User: The target is the ribonuclease P protein component from Gammaproteobacteria.

Target sequence: MSAQTYGKTLRLLSPGDFKQVFDKATFRAPHQHFMLLACSNGLEHPRLGLVISKKNVRHAVNRNRIKRQVREYFRLHQQELPAIDCIFLARRGLDQVDSPTLVKQLQAQFKRLSKKALRDNP

Starting antibody Fv, with each chain numbered sequentially: VH: QVQLQQSGAELMNPGASVKISCKSTGYNITDYMIEWVKQRPGHGLEWMGEIYEVYGWLNHNEKFKGKAIFTADASSNTAYMELSSLTSEDSAVYYCARRHEPGGILEAYWGQGTLVTVSA VL: DVLMTQTPLSLPVSLGDQASISCRSSQTLLHTNGENFFEWYLQKPGQSPKLLIYKGSTRYSGVPDRVSGSGSGTDFTLKISRVEAEDLGVYYCFQNLHWGHTFGGGTKLEIK

The two are predicted to dock like this:
Amino acid sequence: MSAQTYGKTLRLLSPGDFKQVFDKATFRAPHQHFMLLACSNGLEHPRLGLVISKKNVRHAVNRNRIKRQVREYFRLHQQELPAIDCIFLARRGLDQVDSPTLVKQLQAQFKRLSKKALRDNP
Amino acid sequence: QVQLQQSGAELMNPGASVKISCKSTGYNITDYMIEWVKQRPGHGLEWMGEIYEVYGWLNHNEKFKGKAIFTADASSNTAYMELSSLTSEDSAVYYCARRHEPGGILEAYWGQGTLVTVSA
Amino acid sequence: DVLMTQTPLSLPVSLGDQASISCRSSQTLLHTNGENFFEWYLQKPGQSPKLLIYKGSTRYSGVPDRVSGSGSGTDFTLKISRVEAEDLGVYYCFQNLHWGHTFGGGTKLEIK
């Protein structure tokens, strides 16, 4: 039941949380319209941060929609992920991707990221 | 050797805008965290914000939101800070700094500073 | 905003003296990864700030052994075992863990 909740403990909150991933990113899953960066964390669960810039997604309504989609995907699939700190980075064109397509892309890229993380952190 | 070269001193009228440059040698400046720091005469250091262009990371000290705009351009290898609606309180030395922590070992470089003077 | 309080504001010394500068943060700077997001800088007159200490206690490249940092969480200390002329200037603490990164107000190390 509570395994699929999404609270503050599952989020990257401080600039330090993000900077650590930027500096120590050992796992990358690039895609045409977004990138996933990650590093191992020392916790018992994954965490997610979002970087969705105005440069890459011009209108706020689209940025908020994408944030909700990525957060919802993470919330529902968190039990499938190892203990990593992950950043979702938007790229140009992401606002033109429909919801079903984005879910499939997220599934593929998070699976790839998880596979890399488990290999380096047995 | 990494160097950050800032544009020269600026004497500005109140209400104008100014754009300060910070040019990197030897590195693509958009591939690094670039920080901006303000120092008024006789005052301490004040963090203004940062940009990490390749990751789309942009973070302002809330005090400078709407006052300062940070950009970076890979083709010219230059980071920029633009100040708008200048007042005498914007008279200061402005520094850019590059930070990168590969493998947990910090590399930090500072520009020489740019003096902005806003006439009375 | 995280308040960074330095004491003392001015520290007059003789060359060869031991010097100690304190910085207190209104919020913990210890990250869950075990690292302190805390730095010490020195600014000499007419110069850019120079990094001395990062992660609370790690000396930056080229910083002599007589300069050391200690502390964790909210309380940090910079010590200089034997002050030399090149140590004179204004020392700033800095946090980069929390939004709106903040410097301390500065401590001027100067000759009596």

Reply: Every structure and effect on binding here comes from a computational model, not from measurement.

User: In the first trial, which way does predicted affinity move with heavy E101H?

Reply: Sharply downward. Heavy Glu101, in CDR-H3, rests against target Asp23 despite their like charges. Histidine removes that repulsion, yet the model cannot place the variant reliably, so contacts offer no explanation. The starting design stays.

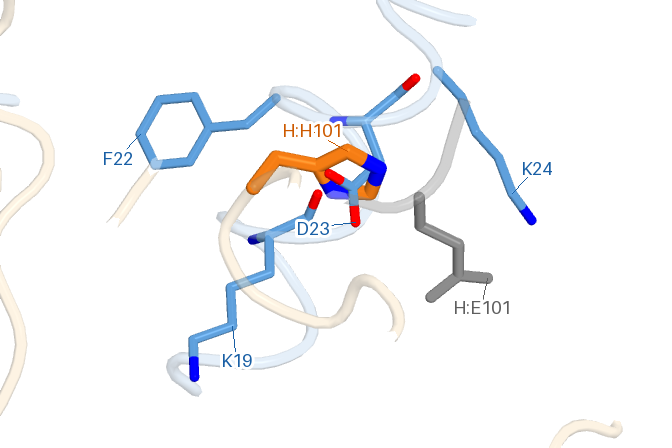
Heavy E101H is laid onto the earlier pose near target Lys19, Phe22, Asp23 and Lys24, with the old side chain gray, the new orange and the target blue. Each close-up shows one of several predicted models, with close polar atoms joined by dashes; only those that persist from model to model count as bonds in the text.

User: Is heavy M33E predicted to be beneficial, detrimental or neutral?

Reply: Strongly detrimental. Heavy Met33, in CDR-H1, lies against target Lys19, and glutamate turns that contact into a salt bridge. However, heavy Tyr55 loses its hydrogen bond to target Arg28, and heavy Glu101 leaves target Asp23. With heavy Glu35 and Glu50 already at the lysine, another acid may overcrowd the site with charge.

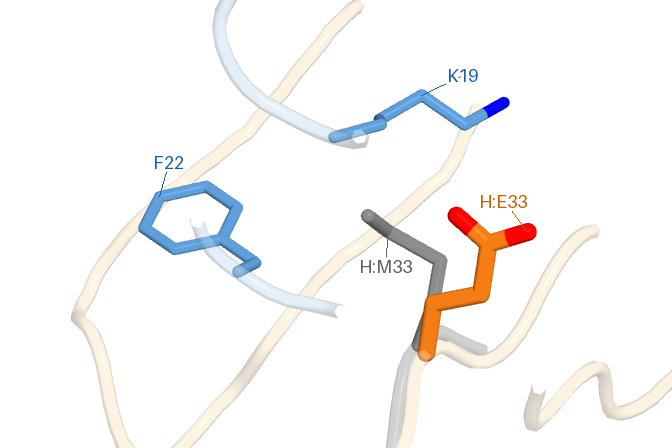
Heavy M33E is shown with target Lys19 and Phe22.

User: Does heavy E50D with light T32L tighten or loosen the modelled complex?

Reply: The pair loosens it. In CDR-H2, the shorter heavy Asp50 keeps the salt bridge to target Lys19. In CDR-L1, light Thr32 only grazes target Arg47, whereas leucine meets target Leu43. Heavy Glu101 gains a backbone hydrogen bond with target Asp23, but heavy Tyr55 loses its bond to target Arg28, and light Asn33 no longer nestles against target Gln20. Either mutation could be responsible.

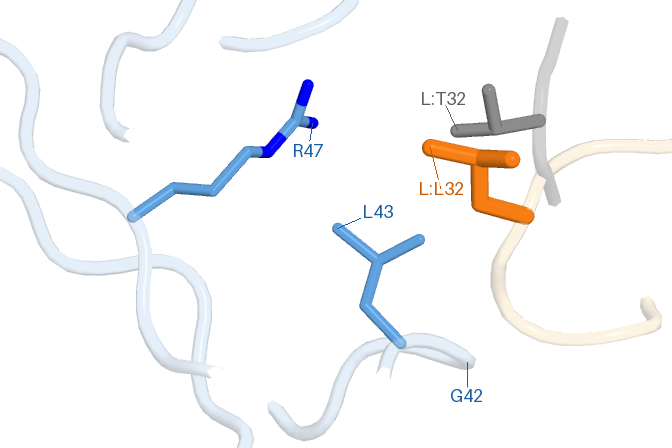
Light T32L is shown with target Gly42, Leu43 and Arg47.

User: Where does heavy E35L take predicted affinity?

Reply: It stays about level. Heavy Glu35, in CDR-H1, forms a salt bridge with target Lys19, while leucine makes no lasting target contact. The bridge seems dispensable, perhaps because heavy Glu50 also pairs with that lysine. The starting design remains the best design so far.

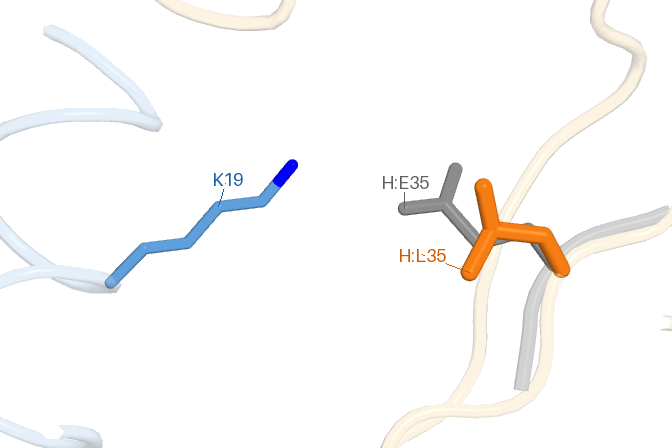
Heavy E35L is shown with target Lys19.

User: Which label fits the prediction for heavy E50I with heavy Y55K?

Reply: Strongly detrimental. Isoleucine still touches target Lys19 but cannot form a salt bridge, and heavy Arg99 now sits near that like charge. Heavy Tyr55, in CDR-H2, covers target Phe22, Leu37 and Leu89 and hydrogen-bonds to Arg28. Lysine loses Leu37 and replaces the bond with a like-charge encounter. Both mutations plausibly hurt, though their shares are unknown.

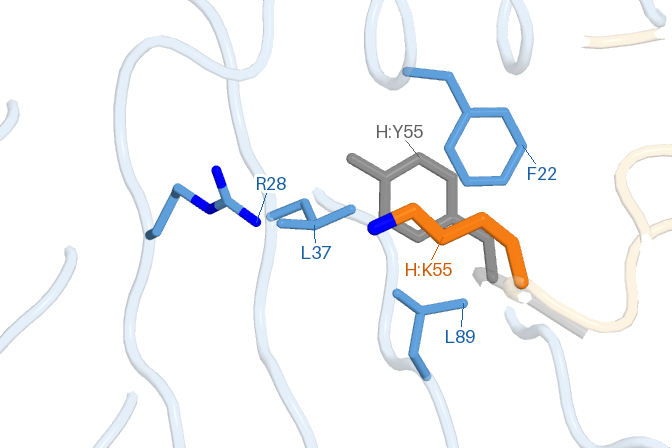
Heavy Y55K is shown with target Phe22, Arg28, Leu37 and Leu89.

User: In the model, do heavy E101T and light N96S tighten or loosen the complex?

Reply: They tighten it, giving a new best design so far. Heavy Thr101 stays against target Asp23 and exchanges repulsion for a hydrogen bond. Light Ser96, in CDR-L3, brushes target Gly16 and Lys19 as asparagine does, and now Pro15 too. Heavy Arg99 nears target Lys19 without cancelling the gain. Threonine offers the clearer explanation, but this trial does not isolate it.

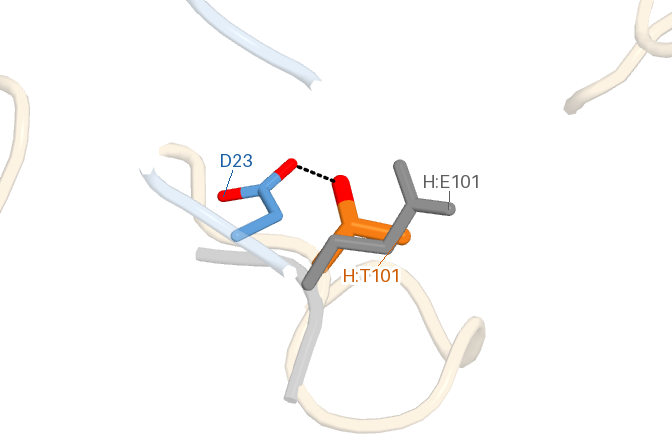
Heavy E101T is shown with target Asp23.

User: On that new design, which way does heavy Y55V move predicted affinity?

Reply: Downward. Valine keeps target Phe22 and Leu89 but loses Leu37 and the hydrogen bond to Arg28. Being hydrophobic is apparently not enough here, and tyrosine's reach and hydroxyl probably matter.

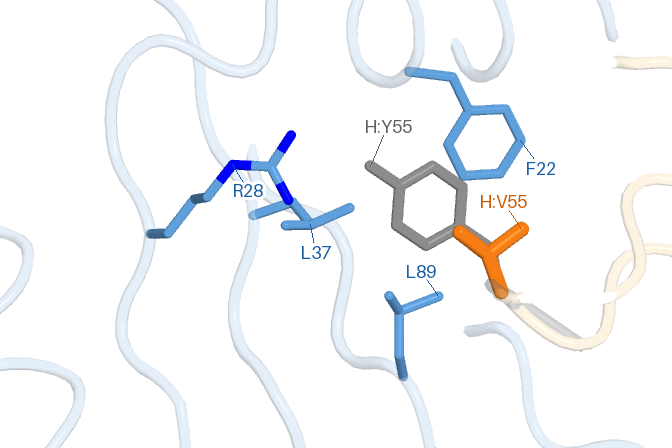
Heavy Y55V is shown with target Phe22, Arg28, Leu37 and Leu89.

User: Is heavy W57M with light W99E expected to be beneficial, detrimental or neutral?

Reply: Strongly detrimental. Heavy Trp57, in CDR-H2, spreads over target Pro15, Phe18, Phe22 and Val51. Light Trp99, in CDR-L3, lies against target Ser14 and Pro15 and hydrogen-bonds to the Leu13 backbone. The variant has no dependable pose, so its contacts are unknown. Losing these broad rings is a plausible cause, but their effects cannot be separated.

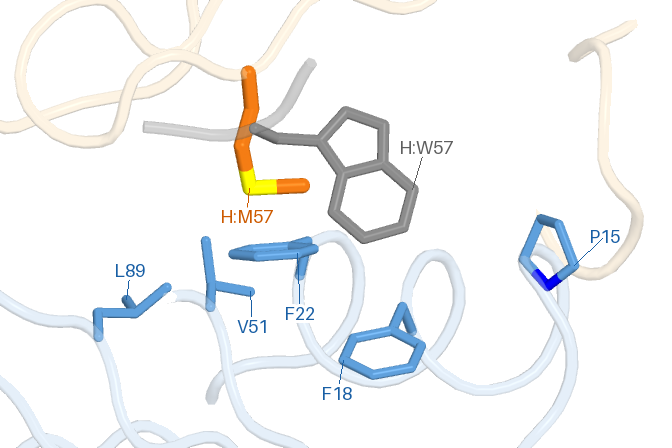
Heavy W57M is shown with target Pro15, Phe18, Phe22, Val51 and Leu89.

User: Does heavy G56L with light W99P tighten or loosen the predicted complex?

Reply: The pair loosens it greatly. Heavy Gly56, in CDR-H2, skims target Val51 and Ser53, while leucine meets Asn56. Light Pro99 keeps target Pro15 but loses Ser14 and, lacking an NH donor, the bond to Leu13. Light Leu97 gains a backbone hydrogen bond to target Ser14, while light His31 leaves target Gly16. Tryptophan's loss may be the cause, though the added bulk at heavy 56 could contribute.

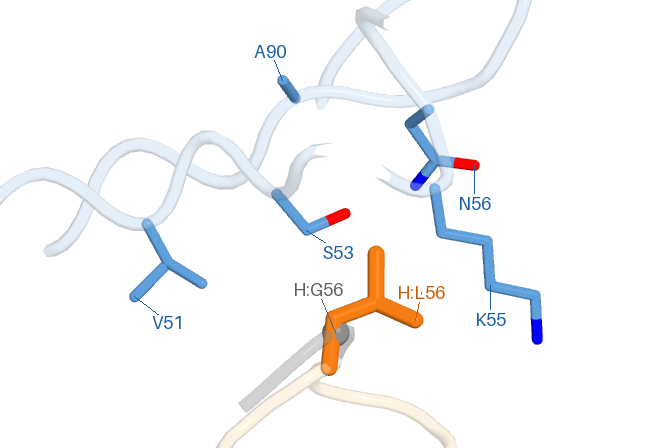
Heavy G56L is shown with target Val51, Ser53, Lys55, Asn56 and Ala90.

User: Which direction does predicted affinity take with heavy E53V and heavy Y55F?

Reply: Steeply downward. Valine removes the acid that pairs CDR-H2 with target Lys55, and phenylalanine lacks the hydroxyl that bonds to target Arg28. No trustworthy pose emerges, so blaming either loss is only inference.

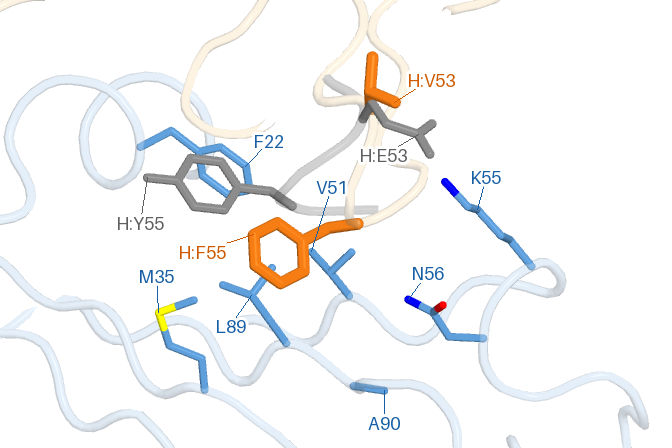
Heavy Y55F and E53V are shown with target Phe22, Met35, Val51, Lys55, Asn56, Leu89 and Ala90.

User: How would you label the predicted effect of heavy G56R?

Reply: Detrimental. Where glycine scarcely meets the target, arginine presses against target Lys55, bringing positive charges together. Repulsion is a likely factor, and since the leucine variant also fares badly, the loop may need glycine's small size or flexibility.

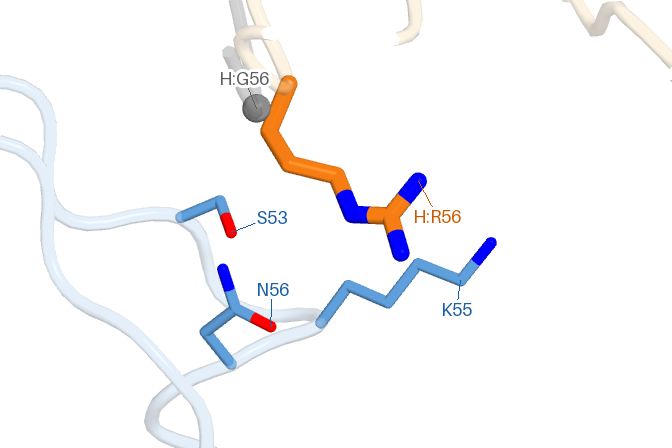
Heavy G56R is shown with target Ser53, Lys55 and Asn56.

User: Do heavy Y52K and heavy E53D tighten or loosen the modelled complex?

Reply: They tighten it, and both join the best design so far. Heavy Tyr52, in CDR-H2, rests on target Phe22. Lysine hardly reaches that ring, but heavy Met33 now contacts it. Heavy Asp53 preserves the salt bridge to target Lys55. Repacking around Phe22 may help, although neither mutation is tested alone.

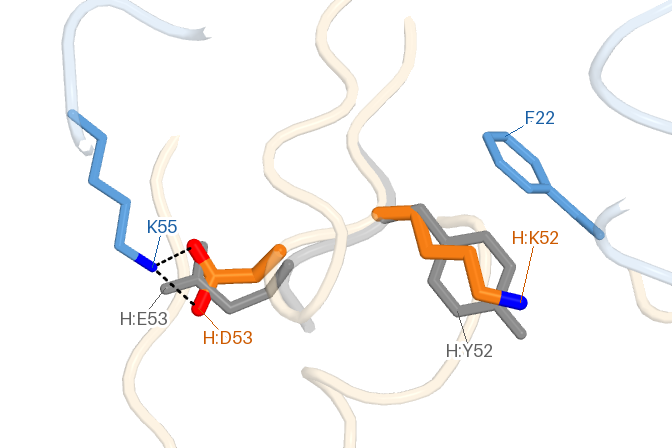
Heavy E53D and Y52K are shown with target Phe22 and Lys55.

User: Building on that, which way does predicted affinity go with light S96F?

Reply: Upward, so this becomes the best design so far. Serine and phenylalanine both make only glancing contact with target Pro15, Gly16 and Lys19, which leaves the gain unexplained. The ring might steady CDR-L3, but that is conjecture.

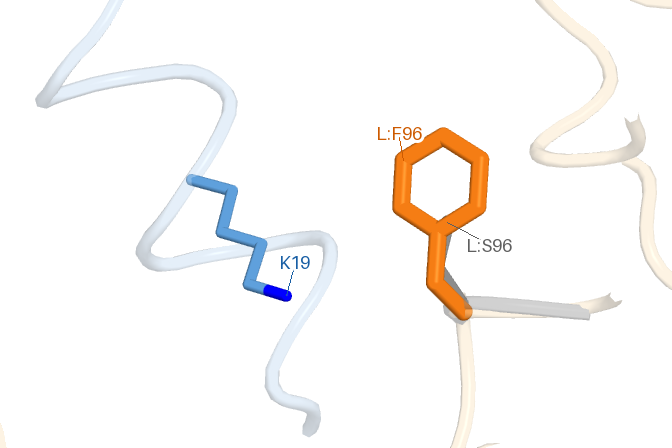
Light S96F is shown with target Lys19.

User: Is heavy Y55F with light F37L predicted to be beneficial, detrimental or neutral?

Reply: Detrimental. Heavy Phe55 retains target Phe22, Leu37 and Leu89 but cannot hydrogen-bond to Arg28. Light Phe37, in CDR-L1, sits on target Gly16, and leucine touches Gln20 as well. Light His31 shifts its packing from target Gly16 to Gln20, where light Asn33 loses its own. Heavy Glu35 gains a salt bridge to target Lys19, and heavy Glu50 presses closer to it. The missing hydroxyl fits the other heavy 55 results, but the light-chain rearrangement may also matter.

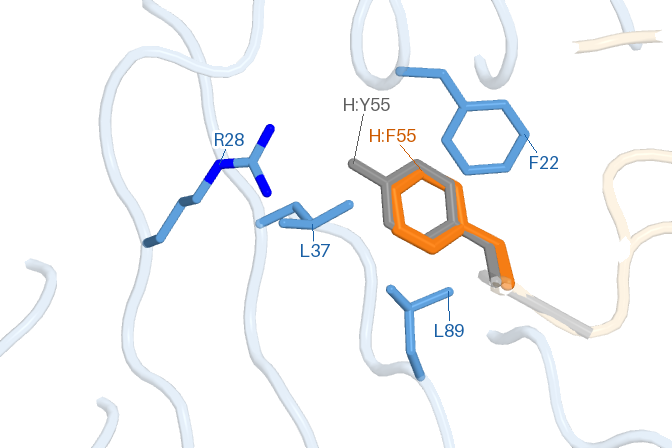
Heavy Y55F is shown with target Phe22, Arg28, Leu37 and Leu89.

User: Which design is best overall, and what does this target want?

Reply: The best carries heavy Y52K, E53D and E101T, plus light N96F by way of serine. It is predicted to bind far better than the start, with a confidently modelled interface.

Its sequence: VH: QVQLQQSGAELMNPGASVKISCKSTGYNITDYMIEWVKQRPGHGLEWMGEIKDVYGWLNHNEKFKGKAIFTADASSNTAYMELSSLTSEDSAVYYCARRHTPGGILEAYWGQGTLVTVSA VL: DVLMTQTPLSLPVSLGDQASISCRSSQTLLHTNGENFFEWYLQKPGQSPKLLIYKGSTRYSGVPDRVSGSGSGTDFTLKISRVEAEDLGVYYCFQFLHWGHTFGGGTKLEIK

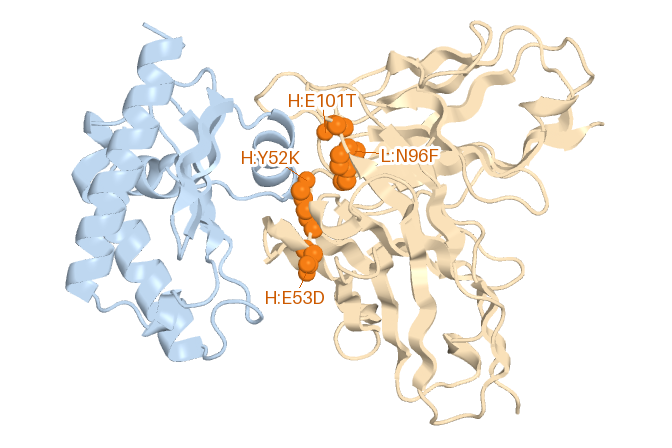
The final complex shows the target in pale blue and the binder in pale orange, with side chains that differ from the start as orange spheres.

The predictions favor aromatics on the target's hydrophobic surface: heavy Tyr55 over Phe22, Leu37 and Leu89 with its hydroxyl on Arg28, heavy Trp57 over Pro15, Phe18, Phe22 and Val51, and light Trp99 beside Leu13 to Pro15. The tryptophan evidence comes only from paired mutations.

They also favor acids at heavy 50 and 53 for target Lys19 and Lys55, methionine at heavy 33, and a small, neutral hydrogen-bonding side chain at heavy 101 for target Asp23. Phenylalanine suits light 96, for unclear reasons. Light His31, Asn33, Glu35 and His101, none of them mutated, supply polar contacts along the target helix from Asp17 to Lys24.

The predictions argue against another acid at heavy 33, histidine at heavy 101, bulk or positive charge at heavy 56, and replacing heavy Tyr55.